Swapping residues in a minibinder against an FeS cluster biogenesis domain protein

Our target today is the FeS cluster biogenesis domain-containing protein from Cyanobacteriota, possibly just one domain of it.
Target sequence: MIQLSSAAANEIERLKSKQQASHIFFRLAVKSGGCSGLYYDMSFDEAAKLGDRVVTTNGLQVVIDAESQKYVNGLTVDYSEDLMGGGFRFQNPQASVSCGCGNSFSTAKE
Starting binder, a 71-residue minibinder: MSKLLIKLLEELKTIVEAEEFDPKEFRRVFRELARQDPKVELFFLAHPGSSDEFYRANSKNIYRRIFKILN

Predicted structure:
């Protein structure tokens, strides 16, 4: 199960309200890439895919594609406007190695 | 797509294709694209503390993602 803080949910809702499309969803994905192996991708999407899972947290529906679901169980997402001028932060119990902000990670088995 | 967005996308492509990748210039142009489009802003806010190594390793993937978002 994924959890968004109220701050993260509020920021996603603010960004969603700026869209001109009426039928969009917030999608969270885990993608391959870079030196850490995996990273989070946040997007707005207009169409569901087969195998998508929808999780509601803090009043926001989060759509997670089938391939990403194994990586996000227990993930907590927060939003902070600290020294960096704002950004999402990720805490993932499955990550054995994370970058400083937590946006990229690897699992225990390489 | 506006003329400004087209210019910024071309600038980002040039940075990605340069012989020596400049992560500071990449971040600057990425932030400017985010100011112009809320879908790019969402993507950008997921990476605000990402290291120079992260941008160097993922620059092509990030460029392709932004291109798809805007087109």
């Amino acid at each position: 199960m994924i959890q968004l803080s109220s701050a993260a949910a509020n920021e996603i809702e603010r960004l969603k309200s700026k869209q001109q499309a009426s039928h969009i969803f917030f999608r969270l994905a885990v993608k391959s890439g870079g030196c850490s192996g995996l990273y989070y991708d946040m997007s707005f999407d207009e169409a569901a895919k087969l195998g998508d899972r929808v999780v509601t947290t803090n009043g926001l529906q989060v759509v997670i594609d089938a391939e990403s679901q194994k990586y996000v169980n227990g993930l907590t997402v927060d939003y902070s406007e600290d020294l960096m001028g704002g950004g999402f932060r990720f805490q993932n119990p499955q990550a054995s190695v994370s970058c400083g902000c937590g946006n990229s990670f690897s699992t225990a088995k390489e | 797509m506006s003329k400004l967005l087209i210019k910024l996308l071309e600038e980002l492509k040039t940075i990605v294709e340069a012989e020596e990748f400049d992560p500071k210039e990449f971040r600057r142009v990425f932030r400017e694209l985010a100011r112009q489009d809320p879908k790019v802003e969402l993507f950008f806010l997921a990476h605000p503390g990402s290291s120079d190594e992260f941008y160097r390793a993922n620059s092509k993937n990030i460029y392709r993602r932004i291109f798809k978002i805007l087109n």
Every structure here, and the direction of every binding change, comes from computation; none of it has been confirmed by measurement.

The first mutant carries one swap, L42→E, on the binder's third helix. Entry for L42→E: relative to the current lead, which is still the starting design, predicted binding deteriorates badly. The old leucine packs against the target's L15, F26, M42, S43, F44 and F88, a mostly greasy pocket. With glutamate, the model no longer settles on a trustworthy placement, so there are no new contacts to read. A likely reason is that a negative charge is costly to bury among those side chains. The starting design stays in the lead.

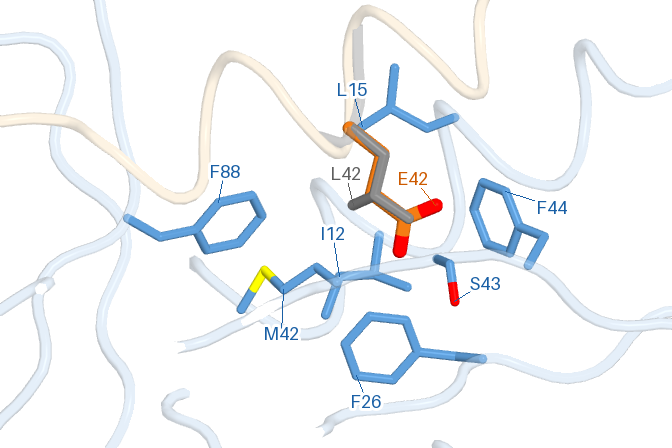
L42→E laid onto the earlier design's pose, with the old side chain gray, the new one orange and the target's I12, L15, F26, M42, S43, F44 and F88 blue. Throughout, dashed lines are the polar contacts of just the one model drawn; some don't hold up in repeat predictions, and the text doesn't count them.

Next comes E53→D, on the binder's fourth helix. The E53→D form of the binder is predicted to grip the target just as tightly, give or take. The glutamate only grazes the target's C35, and the aspartate, one carbon shorter with the same charge, makes no lasting contact. There was little here to lose. The lead doesn't change.

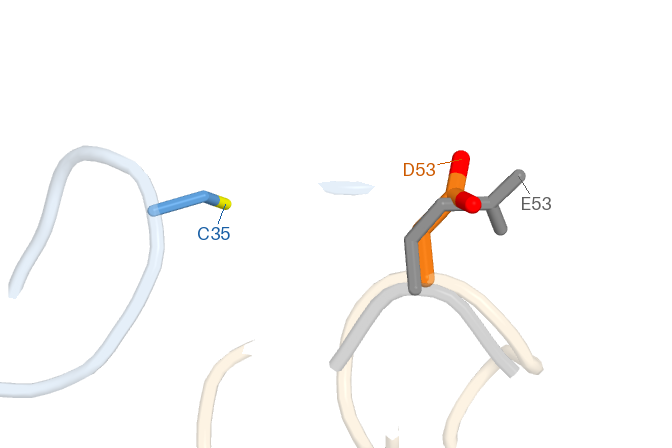
E53→D in close-up, with the target's C35.

The third mutant combines F43→L on helix three with E53→D and A57→S on helix four. Together, the three swaps leave the binder about equally good, by prediction. F43 lightly touches the target's D41 and M42, while L43 keeps only the D41 touch. D53 again loses its brush with C35, and S57 gives up the packing that A57 had on G34. These are small contacts at the margin, which may be why losing them shows so little. The starting design still leads.

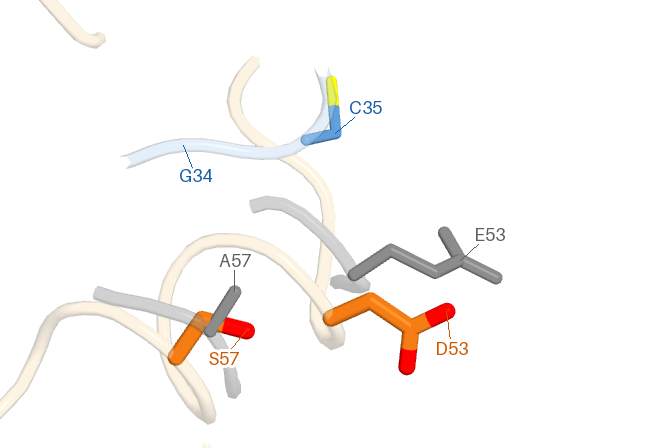
A57→S and E53→D in close-up, with the target's G34 and C35.

Now R27→E, a charge reversal on the binder's second helix. Tagged R27→E, the binder is predicted to bind the target about as before. R27 has only a glancing contact with the target's M84, and E27 has none that lasts. Elsewhere, F54 stops packing on Y39 and A57 on G34, yet the prediction hardly moves. With so little contact at position 27, its charge may simply not matter much. We keep the starting design.

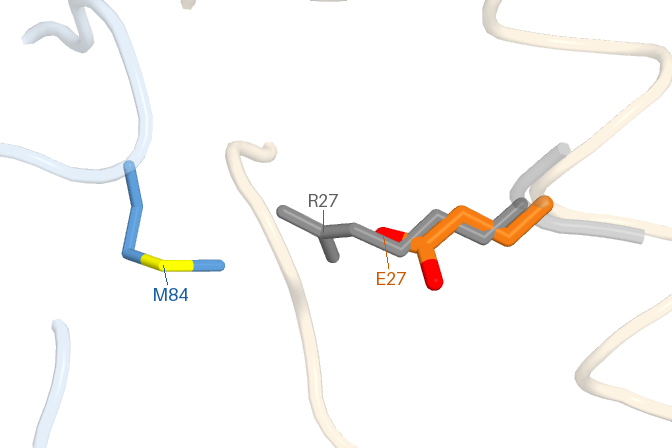
R27→E in close-up, with the target's M84.

On to the loop after helix three, and P48→A. This swap likely makes the binder, relative to the current lead, a tighter binder. The proline packs on the target's G87; the smaller alanine only skims M84, G86 and G87. The gains are next door: L45 now also packs on Y79, and G49 forms a backbone-to-backbone hydrogen bond with C101. R65 loses its hydrogen bond to S43. Perhaps trading the rigid proline ring for a small side chain lets this stretch settle better. P48→A becomes the current lead.

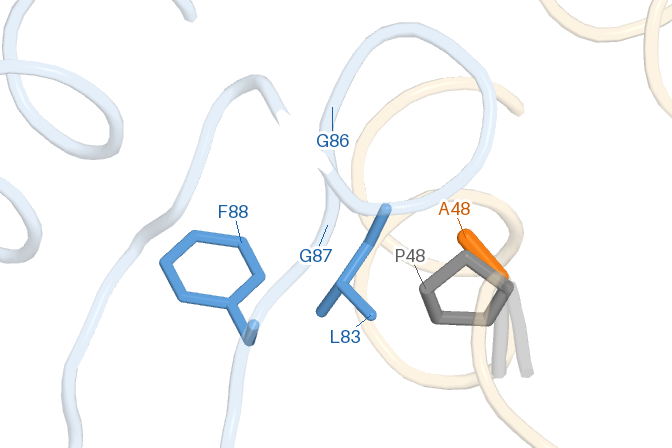
P48→A in close-up, with the target's L83, G86, G87 and F88.

The next mutant has three swaps: R31→K on helix two, L42→D on helix three and G49→D in the loop. Entry for this trio: relative to the current lead, predicted binding deteriorates badly. In the lead, R31's side chain hydrogen-bonds to the backbone of M84, L42 fills its greasy pocket, and G49 has that backbone bond to C101. In the mutant, no placement is reliable enough to show what replaces them. Burying a charge at position 42 is a plausible problem, but the three swaps can't be separated. The P48→A design stays.

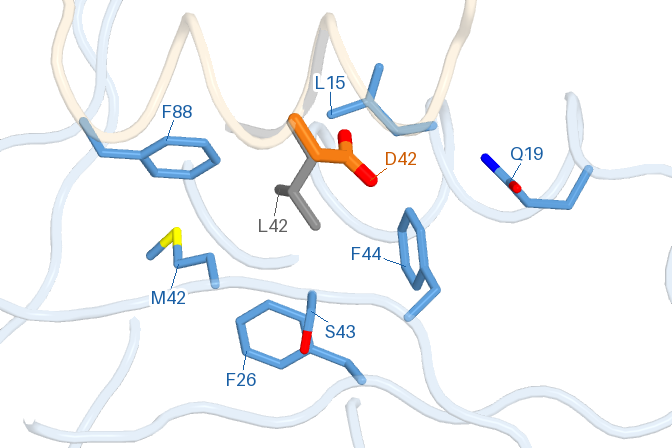
L42→D laid onto the earlier design's pose, with the target's L15, Q19, F26, M42, S43, F44 and F88.

Same pocket, but a greasy replacement: L42→F. The L42→F form of the binder is predicted to grip the target less tightly. F42 keeps every contact the leucine had and adds I12. Around it, though, L45 trades E11 for L15, and R31 loses its hydrogen bond to the backbone of M84. The bulkier ring may fit the pocket only by disturbing its neighbors. The lead is unchanged.

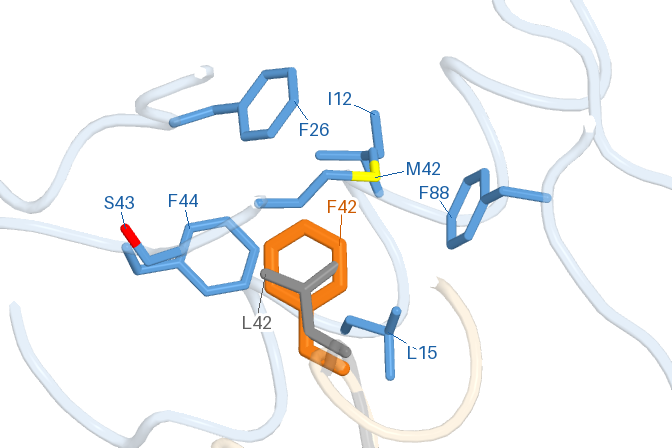
L42→F in close-up, with the target's I12, L15, F26, M42, S43, F44 and F88.

Now three swaps along helix three: E41→K, L42→F and L45→E. Together they leave the binder a much weaker binder, by prediction. E41 normally forms salt bridges with the target's R14 and K18, and L45 packs on E11, Y79 and F88. The modelled complex is too uncertain to give new contacts. One likely strain is charge, since K41 would face those positive residues and E45 would sit near the negative E11. How much each swap contributes stays open. We don't carry them forward.

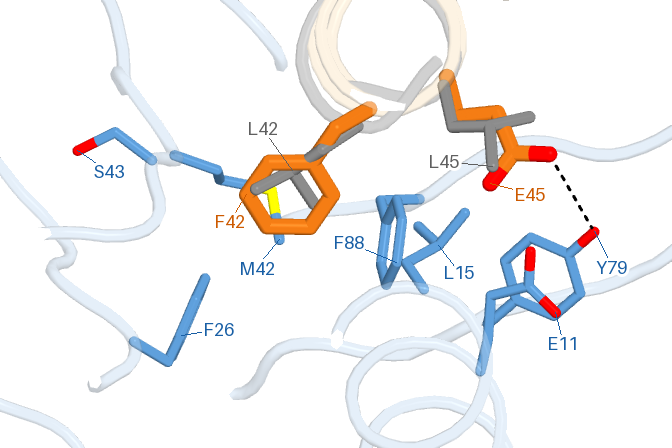
L42→F and L45→E in close-up, with the target's E11, L15, F26, M42, S43, Y79 and F88.

The next trio is R27→F on helix two, A48→Y in the loop and A57→G on helix four. Tagged with all three, the binder is predicted to bind the target less readily. Yet Y48 looks busy: it packs on M84, G85, G86 and G87, and its side chain hydrogen-bonds to the backbone of M84. F27 touches nothing steadily, and G57 just grazes G34. R65 regains its bond to S43, but G49 loses its backbone bond to C101. The bulky tyrosine may cost the loop that bond, though the contacts don't settle the matter. The lead holds.

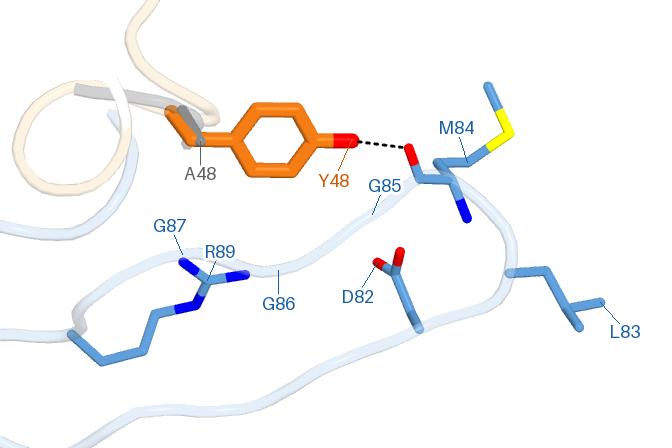
A48→Y in close-up, with the target's D82, L83, M84, G85, G86, G87 and R89.

Back to helix three, with L45→I. This swap likely makes the binder, relative to the current lead, a looser binder. L45 packs on the target's E11, Y79 and F88, and shares a backbone-to-backbone hydrogen bond with F88. I45 still packs on Y79 and F88 and picks up L15 and G87, but E11 and the backbone bond are gone. Isoleucine is just as greasy, so its different shape may be what upsets the fit. L45 stays in the lead.

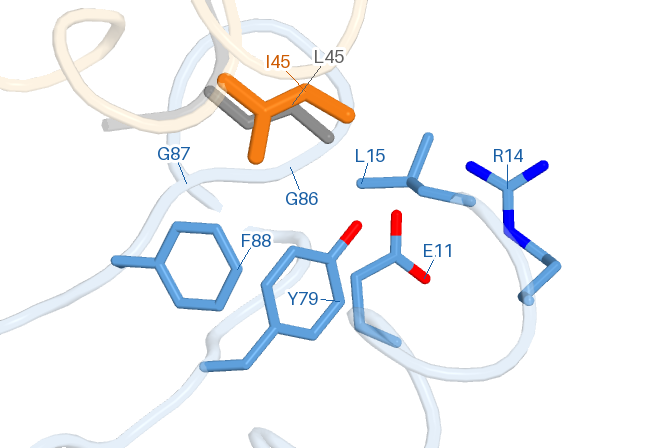
L45→I in close-up, with the target's E11, R14, L15, Y79, G86, G87 and F88.

Another trio on the same helix: P38→D, L42→F and L45→R. Entry for these: relative to the current lead, predicted binding deteriorates badly. On paper there are gains. D38 adds a salt bridge to K18, and R45's side chain hydrogen-bonds to the backbones of G85 and G86 while the backbone bond to F88 survives. But R45 gives up E11 and Y79 and sits close to the positive R14, a likely source of repulsion. L42→F was already unfavorable alone, so the blame can't be assigned. The lead stays put.

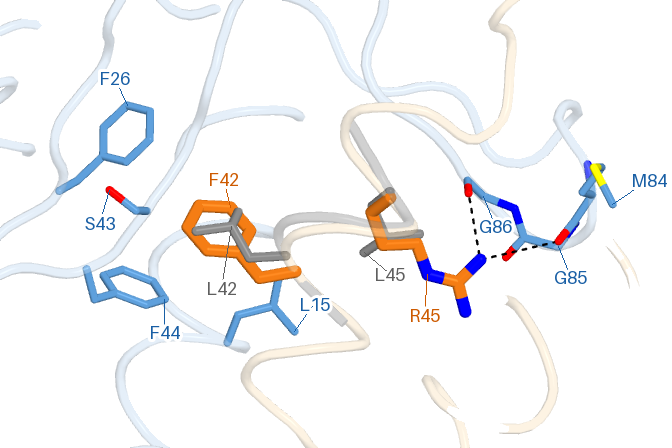
L42→F and L45→R in close-up, with the target's L15, F26, S43, F44, M84, G85 and G86.

Then F44→Y, also on helix three. The F44→Y form of the binder is predicted to grip the target about as tightly. Neither the phenylalanine nor the tyrosine touches the target steadily, so one added hydroxyl has little to act on there. L42 does lose its packing on F88, without a visible penalty. The lead remains as it was.

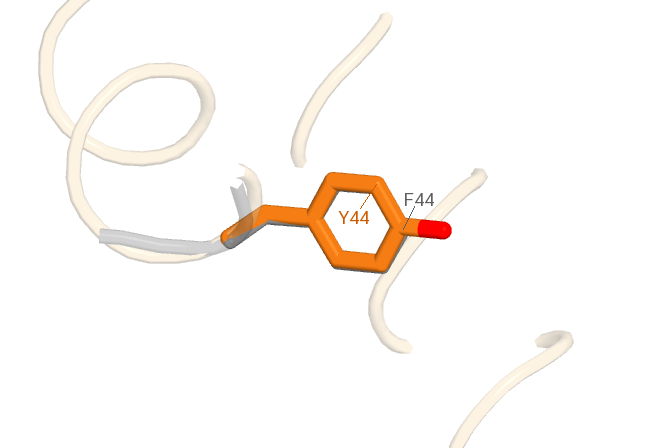
F44→Y in close-up, with no target residue near enough to be drawn.

Position 42 again, this time L42→R. The swap leaves the binder a much weaker binder, by prediction. The leucine's greasy contacts are the ones we know, and the model can't place the arginine version with any confidence. A long, positively charged side chain is probably a poor tenant for that pocket. We keep L42.

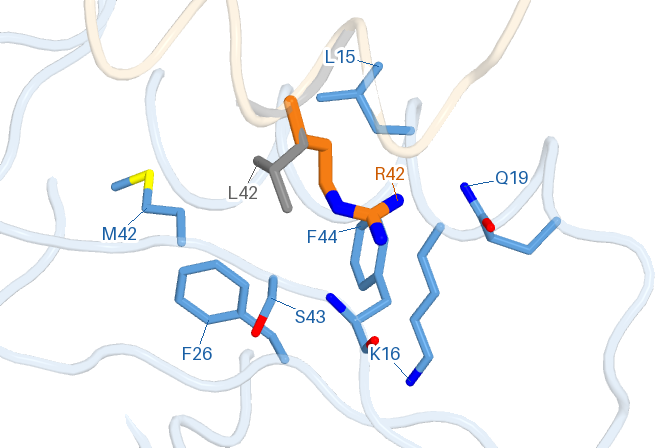
L42→R laid onto the earlier design's pose, with the target's L15, K16, Q19, F26, M42, S43 and F44.

The next mutant has L45→Y and A46→V on helix three, plus R65→W on helix four. Tagged with these, the binder is predicted to bind the target far less readily. Before the change, L45 has its packing and backbone bond, A46 packs on M42 with a backbone hydrogen bond to N103, and R65 forms a salt bridge with D41. Afterward, the predicted arrangement is too doubtful to read. Tryptophan can't replace arginine's charge, which may be part of it, but the three swaps are tangled together. None is kept.

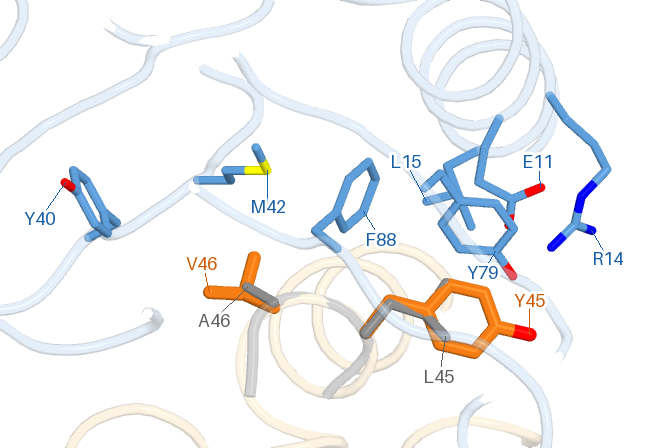
L45→Y and A46→V in close-up, with the target's E11, R14, L15, Y40, M42, Y79 and F88.

Now L45→K on helix three, S50→A in the loop and F67→R on helix four. This set likely makes the binder, relative to the current lead, a tighter binder. K45 forms a salt bridge with E11, hydrogen-bonds to Y79, packs on Y79, G86 and F88, and keeps the backbone bond to F88, despite having R14 nearby. A50 grazes C101 and N103 just as S50 did, and position 67 touches nothing steadily either way. H47 and R65 gain hydrogen bonds, while A46 and G49 lose theirs. Pairing lysine with the negative E11 is a reasonable explanation, though the swaps came as a set. All three join the lead.

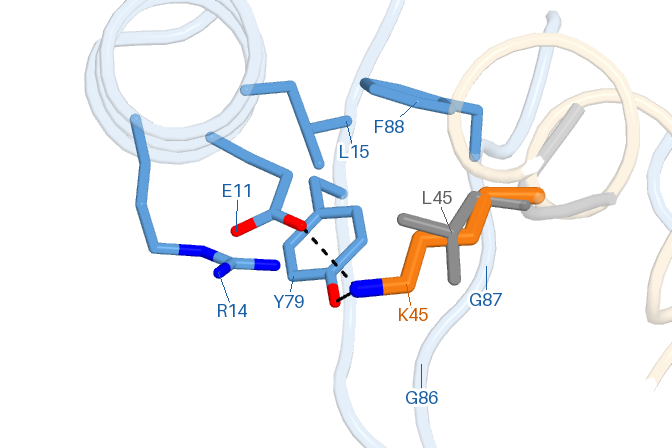
L45→K in close-up, with the target's E11, R14, L15, Y79, G86, G87 and F88.

Next, D37→N in the loop before helix three, K45→R, and A57→S on helix four. Entry for this trio: relative to the current lead, predicted binding deteriorates. R45 keeps the backbone bond to F88 and reaches the backbones of G85 and G86, but loses the salt bridge to E11 and its contacts with Y79. S57 drops A57's packing on C35, and position 37 is idle in both versions. The lost E11 pairing may matter most, but that's an inference from a mixed set. K45 stays.

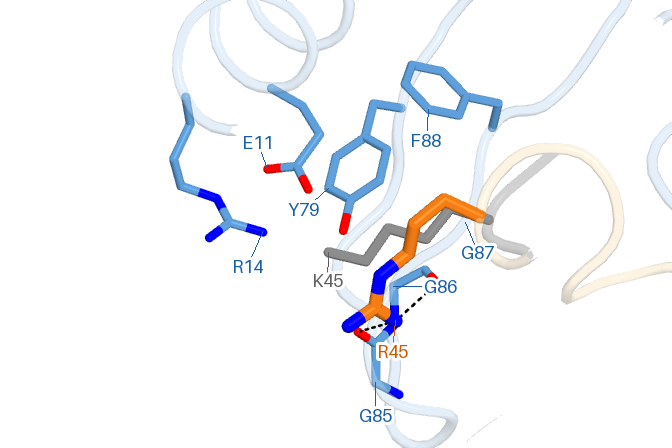
K45→R in close-up, with the target's E11, R14, Y79, G85, G86, G87 and F88.

Then K39→G and F44→Y on helix three, with K68→R on helix four. The form carrying all three is predicted to grip the target more tightly. K39 only grazes Q19 and F44 of the target; G39 makes a backbone hydrogen bond to Q19, and P38 now packs there too. E41 loses its salt bridge with K18. Positions 44 and 68 make no steady contact before or after. Removing the lysine side chain may allow a closer approach near Q19, but the gain belongs to the set. All three are carried forward.

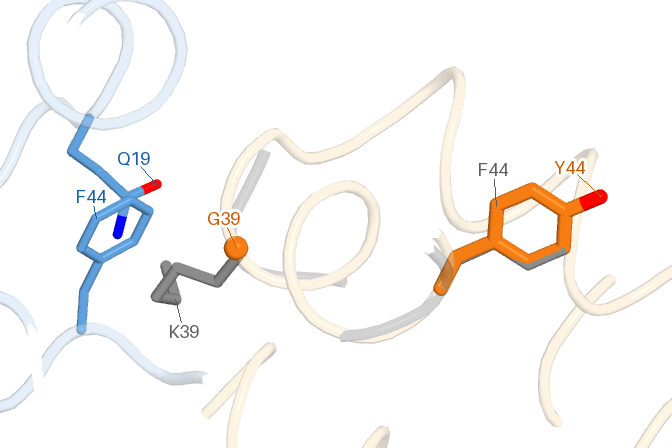
K39→G and F44→Y in close-up, with the target's Q19 and F44.

And F43→L, now alone, on helix three. The swap leaves the binder a stronger binder, by prediction. Yet L43 brushes D41 and M42 just as lightly as F43 did, and P38 even loses its packing on Q19. The contacts don't explain this gain. F43→L joins the lead.

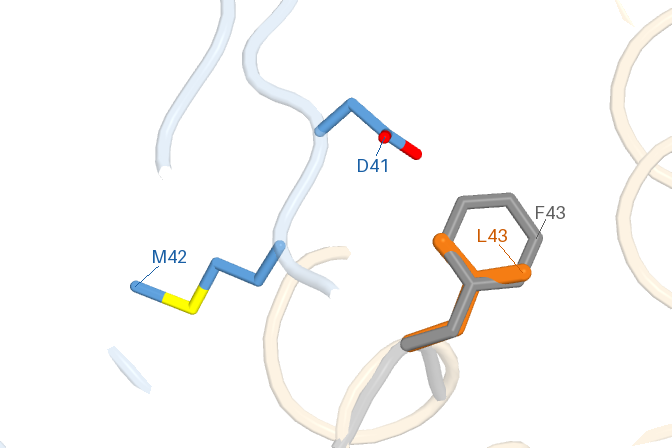
F43→L in close-up, with the target's D41 and M42.

That last mutant is the best overall, and it is predicted to bind far better than the starting design. It carries P48→A, L45→K, S50→A, F67→R, K39→G, F44→Y, K68→R and F43→L.
Final binder sequence: MSKLLIKLLEELKTIVEAEEFDPKEFRRVFRELARQDPGVELLYKAHAGASDEFYRANSKNIYRRIRRILN

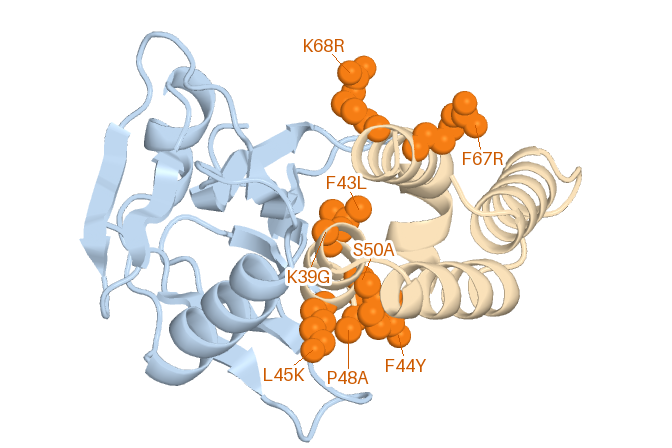
The whole final complex, with the target pale blue, the binder pale orange, and the side chains that differ from the start shown as orange spheres.

So what does this target want from a binder? The predictions favor a greasy anchor at position 42, and specifically leucine: the larger phenylalanine does worse, and charged residues do much worse, alone or in sets. At 45 they favor lysine, which can pair with the target's E11 and reach Y79 while its backbone holds F88. Isoleucine is worse there, and arginine, glutamate and tyrosine appear only in sets that lose. Around that core, E41 pairs with R14, F54 packs on Y39 and S104, N58 holds the backbone of G34, and R65 pairs with D41. Those are worth keeping, though their individual value is untested or tangled with other swaps. In the loop, position 48 favors small alanine over proline, and the set with tyrosine there loses. Glycine at 39 comes with a gain, but not in isolation. What to avoid is charge in the greasy pocket, extra bulk at 42, and like charges facing each other. And don't just count contacts: several losing mutants gained some.